We begin with a helical minibinder of 93 residues that has no settled way of sitting on its target: the model cannot place it with any certainty. The target is a Fis family transcriptional regulator from Caballeronia humi. Every structure and binding outcome here is a computer prediction, and none has been measured.

Here is the target: MKKVSHPLKVGMRGTAVVRLHDALQLCLDLGILLAESPRDRAQFALALAHDRARALYGDATATLVNRFQGEHRLLTNGEVDAAVADALNELMRGWDSVTLH

And here is the starting binder: EEEEEEEEEDELGYSTKEGVIRRLERKIKRIERLMKRIRRQAARAARAAARASSRAARYEARREVARANADYNFALRFFENSMEQLMVLLEDQ

Computed backbone of the complex, before any changes:
């Protein structure tokens, strides 16, 4: 998986945002982003896919970033800074290590 | 040109949902193959540990068993969460 860059926030578009979307989807797949139920995870996955199809940092993307920040005791503003990017990139490196074998 | 079918939220939402389902199905299939490979690696390492003739060889084989088990648990988590998501999406049809 390609690295997540920073800064990123609501309204941004492009390849850097799509990389963020893929990292957030991995969090959903691993059960890291708190969705209280499988239904909530599926609904977030759909909303995230909608943002991804538009390469857009939309409201769904901001909500998931905000939830990630809360889970990791980071500044909860729905925006990707260095701390958010570093945490996501570490997760992706761990997952790449498992899947490449 | 097929512009402005994008205006129809139902079709876009339908296409997005099918895309998510297909991605999940492909991911699940890949993870199943990965899990099988990891189990074979763990079995090989466990046999090496049982047959080891030195403390160093036994230690290395047991480390490999532990790594394979950790990798398997990681992959299993992905599999279980992906299966749950897929089941929910399919039930919403």
């Amino acid at each position: 998986m390609k690295k997540v860059s920073h800064p990123l926030k609501v309204g941004m578009r492009g390849t850097a945002v799509v990389r963020l979307h893929d990292a957030l989807q991995l969090c959903l797949d691993l059960g890291i982003l708190l969705a209280e139920s499988p239904r909530d995870r599926a609904q977030f996955a759909l909303a995230l896919a909608h943002d991804r199809a538009r390469a857009l940092y939309g409201d769904a993307t901001a909500t998931l970033v905000n939830r990630f920040q809360g889970e990791h005791r980071l500044l909860t503003n729905g925006e990707v800074d260095a701390a958010v990017a570093d945490a996501l990139n570490e997760l992706m490196r761990g997952w790449d290590s498992v899947t490449l074998h | 040109e097929e512009e402005e079918e994008e205006e129809e939220e139902d079709e876009l939402g339908y296409s997005t949902k099918e895309g998510v389902i297909r991605r999940l199905e492909r991911k699940i299939k890949r993870i199943e193959r990965l899990m099988k490979r990891i189990r074979r690696q763990a079995a090989r390492a466990a046999r090496a540990a049982a047959r080891a003739s030195s403390r160093a060889a036994r230690y290395e084989a047991r480390r490999e068993v532990a790594r394979a088990n950790a990798d398997y648990n990681f992959a299993l988590r992905f599999f279980e969460n992906s299966m749950e998501q897929l089941m929910v999406l399919l039930e919403d049809q």

Each variant is made from, and compared with, the best design so far, which we call the working design.

## Variant 1

Our first binder mutation, Arg77→Glu, is predicted to be damaging. It reverses a charge on the third helix, but neither version docks reliably, so we have no contacts to explain the result.

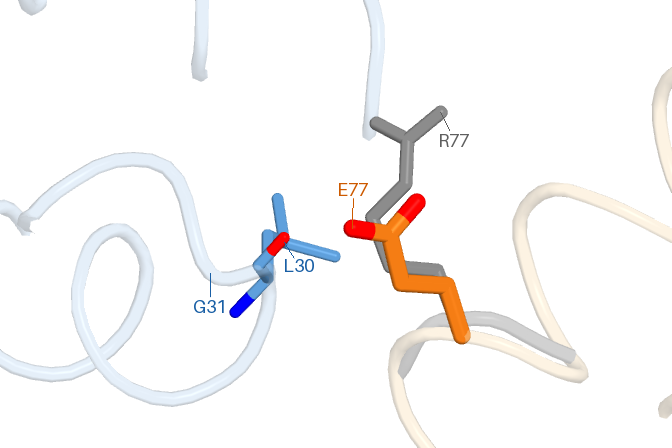
Arg77→Glu, with the old side chain in gray, the new one in orange and target residues Leu30 and Gly31 in blue. Each close-up shows one of several predicted models, with close polar atoms joined by dashes; the discussion ignores those that don't recur across predictions.

## Variant 2

Next door, Phe78→Lys is also predicted to be damaging. An aromatic ring gives way to a flexible, charged chain. With the binder still unplaced, we cannot say what either touches.

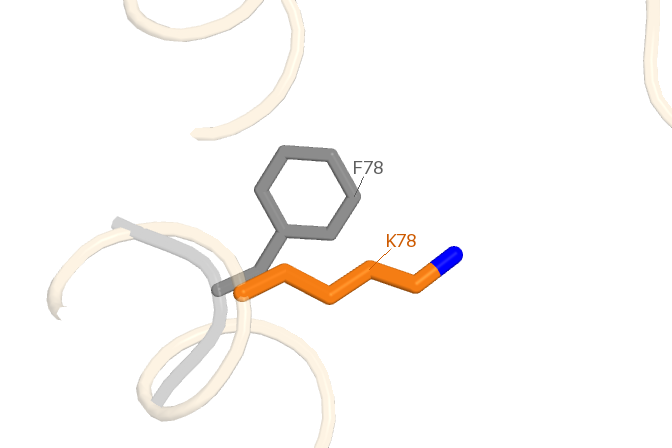
Phe78→Lys, with no target residue near enough to draw.

## Variant 3

For Asn81→Gln + Leu89→Met, the predicted effect is damaging. Both are conservative changes on the third helix, a longer amide and a more flexible hydrophobic chain, and the binding position stays unresolved.

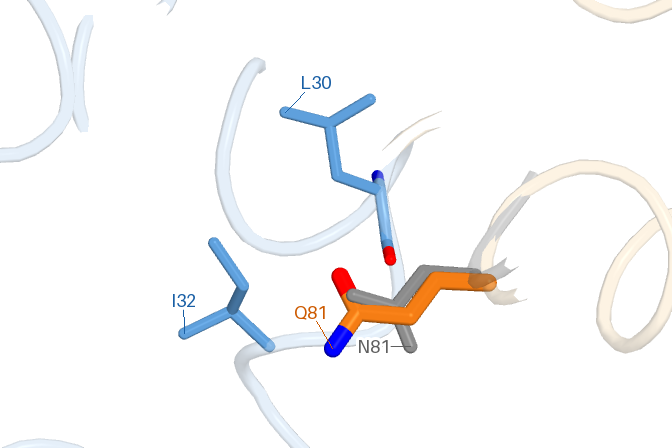
Asn81→Gln with target Leu30 and Ile32, the old binder overlaid on the new pose.

## Variant 4

Lys17→Met + Leu89→Asn is predicted to be damaging as well. The second helix loses a charge and the third loses a hydrophobic side chain. Again there is no dependable interface to interpret.

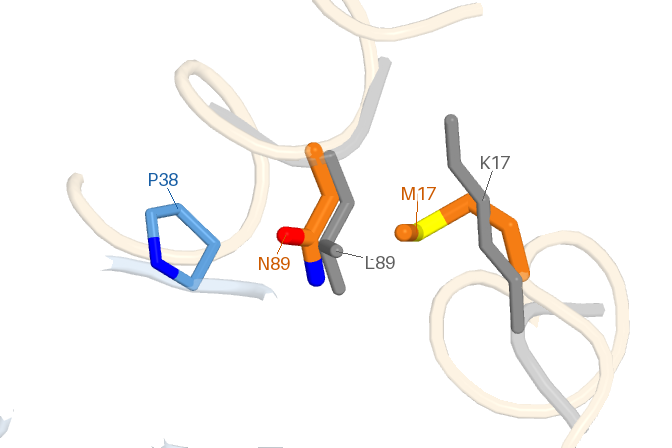
Lys17→Met + Leu89→Asn with target Pro38, the old binder overlaid on the new pose.

## Variant 5

Now take Phe74→Tyr + Phe78→His, a pair predicted to be damaging. Two rings a helical turn apart become more polar, and the docking remains too uncertain to tell us why that hurts. We still hold the starting design.

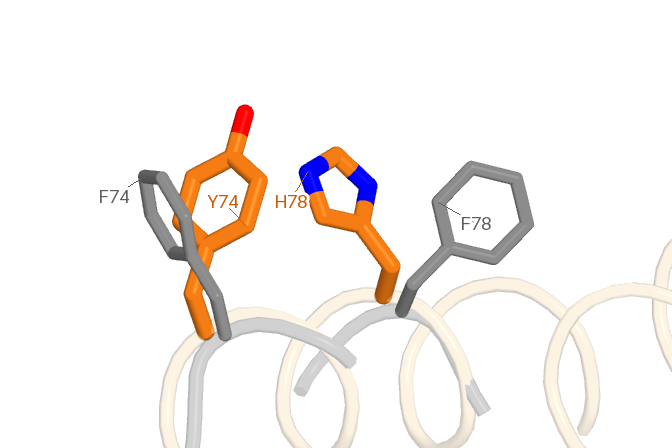
Phe74→Tyr + Phe78→His, with no target residue within drawing distance.

## Variant 6

Ser15→Asp + Gln41→Arg is predicted to be strongly advantageous, and the binder now takes up a definite position. Its Asp15, in a loop, rests against target Ala49, His50 and Ala53 and hydrogen-bonds to the histidine. Its Arg41, on the second helix, meets target His101.

A carboxylate is a good partner for histidine, so Asp15 may anchor the loop, although we cannot divide the credit between the mutations. Both enter the working design.

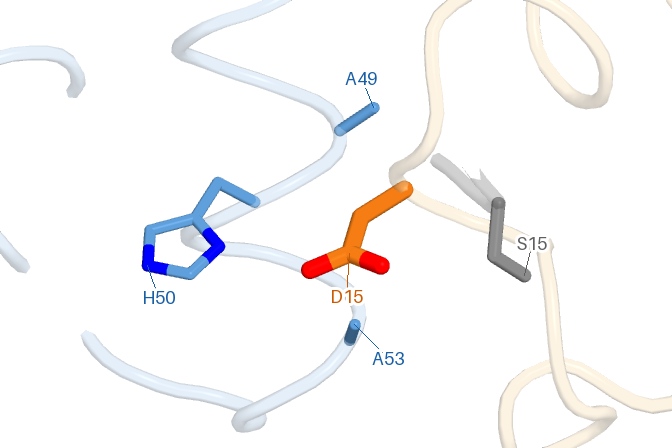
Ser15→Asp with target Ala49, His50 and Ala53, the old binder overlaid on the new pose.

## Variant 7

With Leu34→Trp + Ser82→His, the prediction is severely damaging. Binder Leu34 lies against target Val98 and Thr99 in the working design, while binder Ser82 just grazes target Asp29. After the change, reliable docking is gone. Both replacements are bulkier, so crowding at either site is plausible.

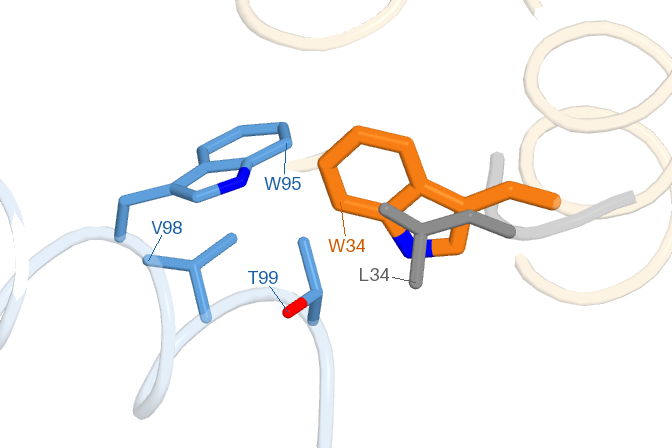
Leu34→Trp beside target Trp95, Val98 and Thr99.

## Variant 8

Ala46→Glu + Arg77→Thr is predicted to be tolerated, with essentially no change. Binder position 46 has no lasting contact either way. Binder Arg77 hydrogen-bonds to the backbone of target Leu30, whereas threonine only brushes that residue, which suggests the bond is dispensable. We keep the working design as it is.

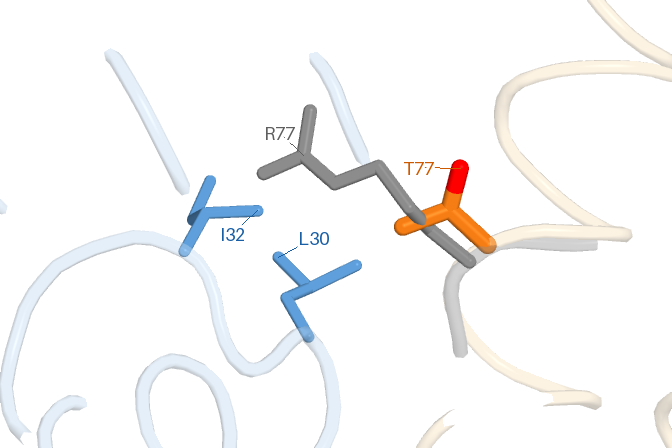
Arg77→Thr near target Leu30 and Ile32.

## Variant 9

Asp15→Asn + Arg77→Ile comes out as severely damaging in the prediction. The binder loses its defined placement, in which Asp15 bonds to target His50 and Arg77 to the backbone of target Leu30. Since position 77 has just accepted threonine, we might suspect the lost charge at 15, but isoleucine could carry its own cost.

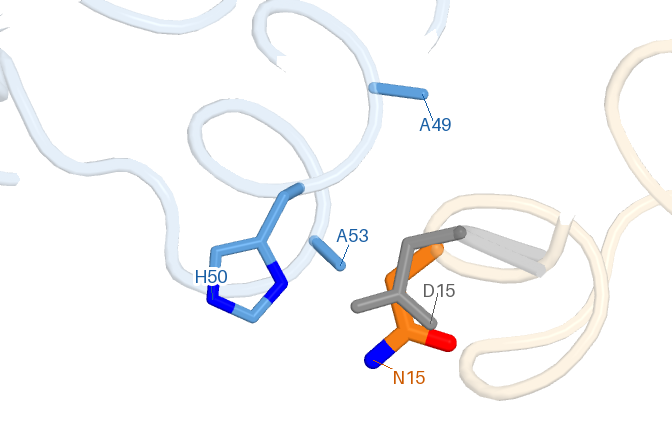
Asp15→Asn alongside target Ala49, His50 and Ala53.

## Variant 10

Glu84→Asp + Val88→Asn, late in the third helix, is predicted to be damaging. The shorter acid still touches target Pro38 but loses the salt bridge to target Arg41, probably for lack of reach. Valine covers target Pro38, Arg39 and Ala42, and the polar asparagine lets go of the alanine.

Elsewhere, binder Gln85 gains hydrogen bonds to target Gln25 and Asp29, while binder Asp15 and Leu89 part from target Ala49 and Leu46, respectively. New hydrogen bonds do not guarantee a better design.

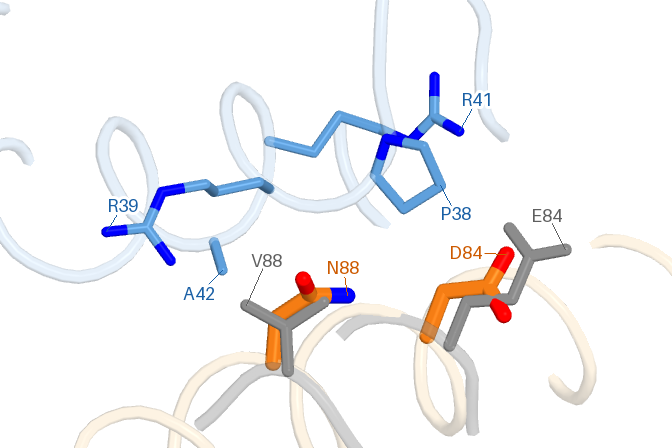
Glu84→Asp + Val88→Asn with target Pro38, Arg39, Arg41 and Ala42.

## Variant 11

The pair Arg37→Asn + Phe78→Tyr is predicted to be highly damaging. Binder Arg37 leans on target His101 and bonds to its backbone, and asparagine keeps neither interaction. Tyrosine retains the phenylalanine's target neighbours, Leu26, Asp29, Leu30 and Trp95, and adds a hydrogen bond to Asp29.

Meanwhile, binder Ile31 and Leu34 lose target Trp95 and Val98, respectively, and binder Gln85 loses its bond to the backbone of target Leu28. The second helix seems to loosen, though either mutation could be responsible.

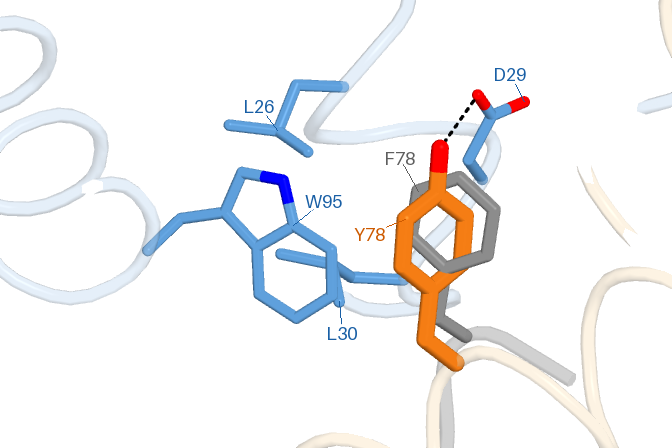
Phe78→Tyr among target Leu26, Asp29, Leu30 and Trp95.

## Variant 12

For Tyr14→Trp + Asn81→Met, we get a severely damaging prediction. Binder Tyr14 lies along target Ala49, Arg52 and Ala53, hydrogen-bonding to the arginine. Binder Asn81 touches target Leu30 and bonds to target Arg41. Both replacements remove a side-chain oxygen suited to arginine, which may be why the variant no longer docks convincingly.

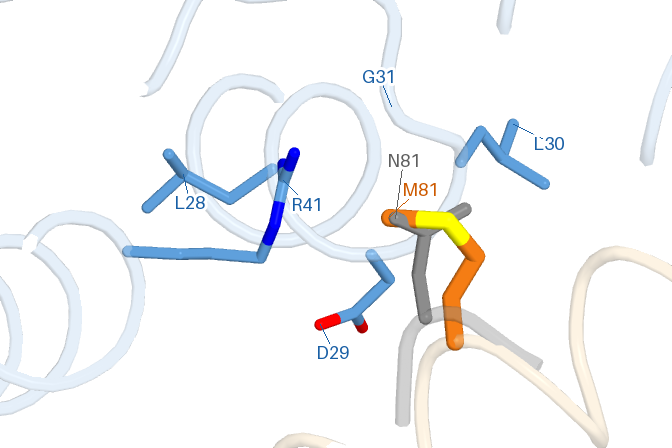
Asn81→Met with target Leu28, Asp29, Leu30, Gly31 and Arg41.

## Variant 13

Lys27→Asn + Ser82→Lys is predicted to be damaging. The salt bridge to target Asp29 moves from binder position 27, on the second helix, to position 82, on the third. Binder Asn81 and Gln85 also pick up that aspartate, while Gln85 loses its bond to the backbone of target Leu28. Perhaps it matters where the positive charge comes from, or perhaps lysine is too large at 82.

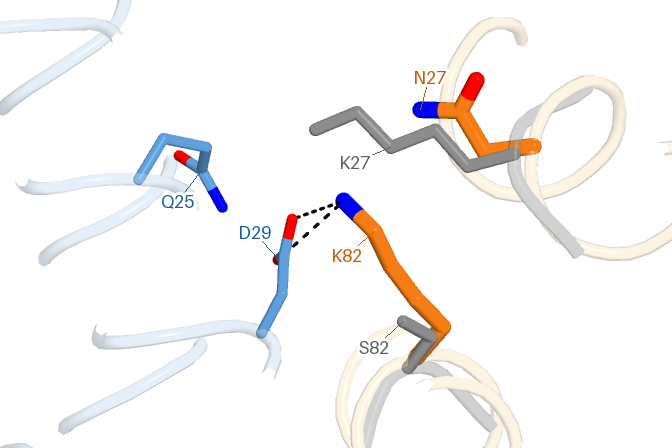
Lys27→Asn + Ser82→Lys near target Gln25 and Asp29.

## Variant 14

A single mutation, Phe74→Met, is predicted to be advantageous. Phenylalanine contacts target Leu30, Trp95 and Val98, whereas methionine keeps only Trp95, so the contacts alone do not explain the gain. A slimmer, flexible hydrophobic chain may fit more comfortably beside the tryptophan. We carry Met74 forward.

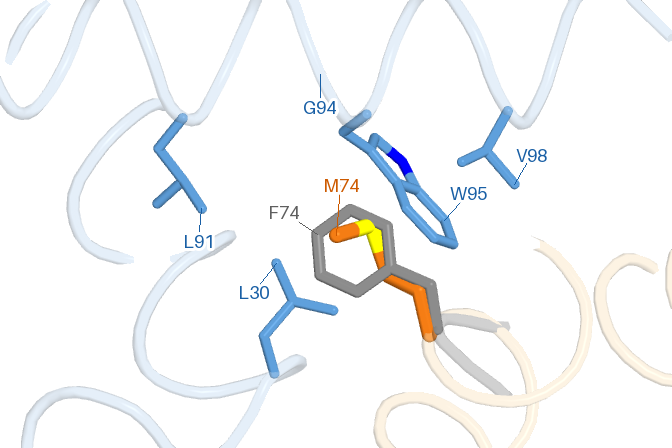
Phe74→Met with target Leu30, Leu91, Gly94, Trp95 and Val98.

## Variant 15

Phe78→Tyr returns on its own and is predicted to be damaging. The ring keeps the same neighbours and again bonds to target Asp29, while binder Asp15 loses touch with target Ala49. Placing a hydroxyl among leucines and a tryptophan may cost more than the bond repays. The greater harm in variant 11 hints that Arg37→Asn contributed there, although the working design has since changed.

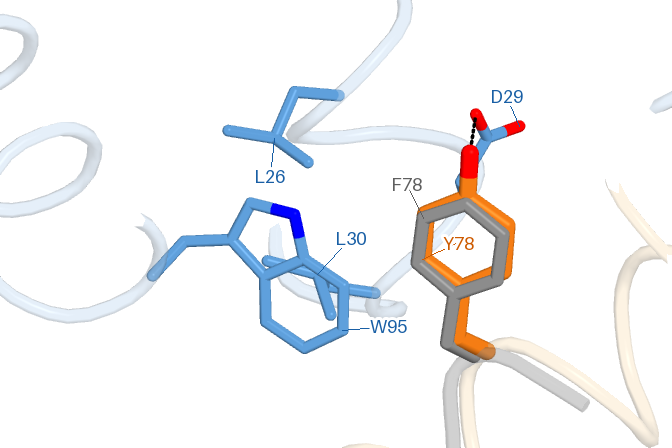
Phe78→Tyr surrounded by target Leu26, Asp29, Leu30 and Trp95.

## Variant 16

With Arg67→Gln + Ser82→Thr, the predicted effect is advantageous. Binder position 67 makes no persistent contact before or after. At 82, threonine settles against target Asp29, which serine only skims. Binder Asn81 now meets that aspartate too, and binder Gln85 gains hydrogen bonds to target Gln25 and Asp29.

The extra methyl group plausibly fills a small gap, though we cannot exclude an indirect effect from position 67. Both mutations join the working design.

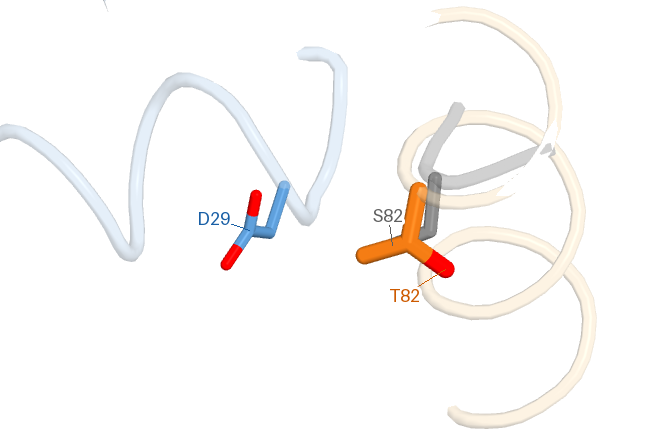
Ser82→Thr beside target Asp29.

## Variant 17

Lys29→Arg + Ala66→Arg is predicted to be tolerated, leaving us about level. Neither binder position engages the target steadily with either side chain, which fits a neutral result. These mutations are not kept.

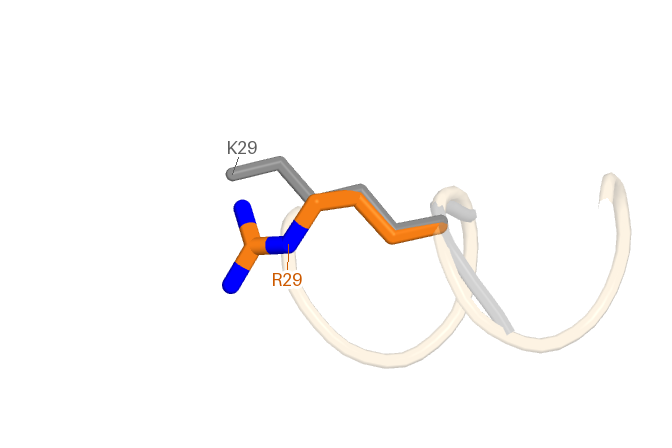
Lys29→Arg on the binder, with no target residue close enough to show.

## Variant 18

Phe78→Lys + Asn81→Gly is predicted to be severely damaging, and the model can no longer place the binder reliably. Lysine substitutes a charge for the ring that sits among target Leu26, Leu30 and Trp95. Glycine removes the side chain that touches target Asp29 and bonds to target Arg41, and it tends to destabilize helices. Either change could account for the loss.

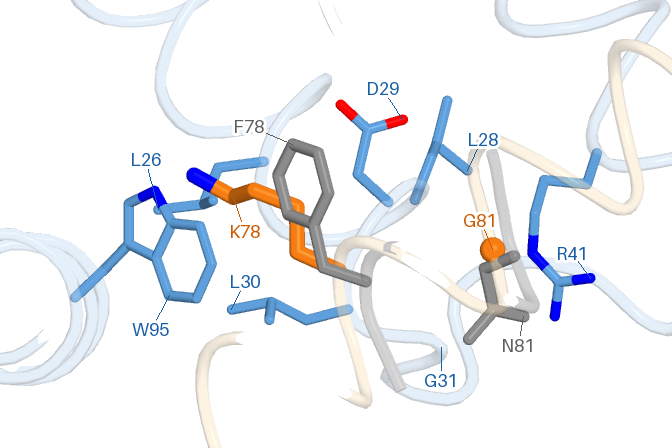
Phe78→Lys + Asn81→Gly overlaid on the earlier pose, with target residues including Leu26, Asp29, Leu30, Arg41 and Trp95.

## Variant 19

By itself, Arg77→Ile is predicted to be damaging. Both side chains rest on target Leu30, but binder Thr82 loses its contact with target Asp29, suggesting a subtle shift of the helix. Threonine was tolerated here in an earlier pair, so neither the lost charge nor branching near the backbone is a complete explanation.

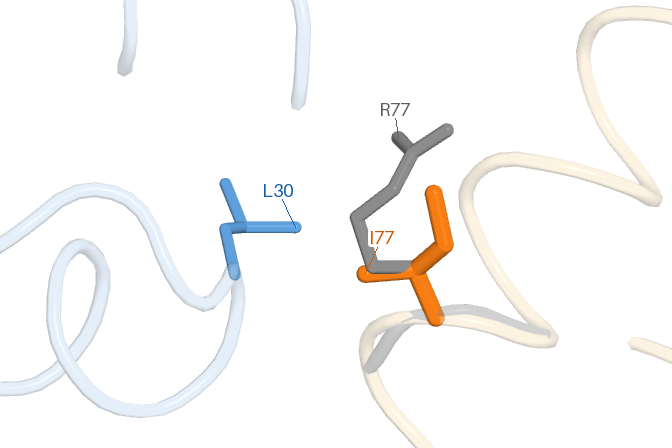
Arg77→Ile next to target Leu30.

## The final design and what the target wants

The best design is variant 16, carrying Ser15→Asp + Gln41→Arg + Arg67→Gln + Phe74→Met + Ser82→Thr. Together these are predicted to be strongly advantageous over the start, and the modelled interface is well defined.

Its sequence is: EEEEEEEEEDELGYDTKEGVIRRLERKIKRIERLMKRIRRRAARAARAAARASSRAARYEARREVAQANADYNMALRFFENTMEQLMVLLEDQ

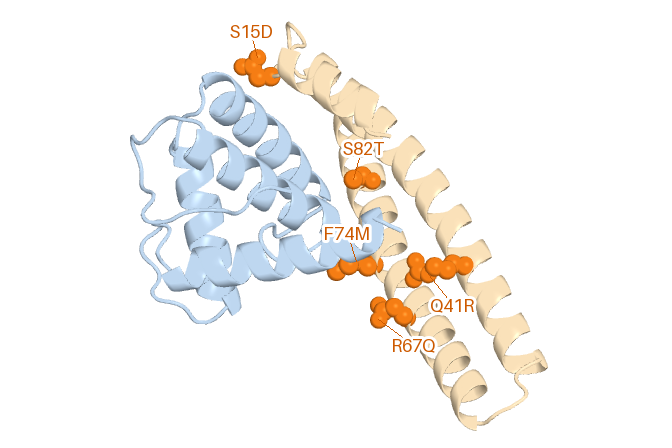
The final complex, with the target in pale blue, the binder in pale orange and the side chains that differ from the start as orange spheres.

So what do the predictions favor? At the centre, they favor hydrophobic side chains over target Leu26, Leu30, Trp95 and Val98. The binder supplies Phe78, preferred to tyrosine, and Met74, preferred to phenylalanine, supported by Ile31 and Leu34. Binder Val20, Val88 and Leu89 cover another nonpolar patch around target Ala42 and Leu46.

Around these, they favor polar groups with suitable reach. Target Asp29 takes a salt bridge from binder Lys27, a hydrogen bond from binder Gln85 and close contact from the compact Thr82. Target Arg41 pairs with binder Asn81 and Glu84, and target Arg39 with binder Asp92. In the binder's loop, Tyr14 lies against target Arg52 and the acidic Asp15 bonds to target His50. Many of these positions were changed only in pairs, or never, so their individual roles remain inferences.

The predictions argue against a polar group at binder position 78 and against isoleucine at 77. With less certainty, they discourage extra bulk at 34 and 82, neutralizing Asp15, shortening Glu84, making position 88 polar and removing the hydrogen-bonding group at 81. Throughout, they favor preserving the fit of the whole interface over adding one more hydrogen bond.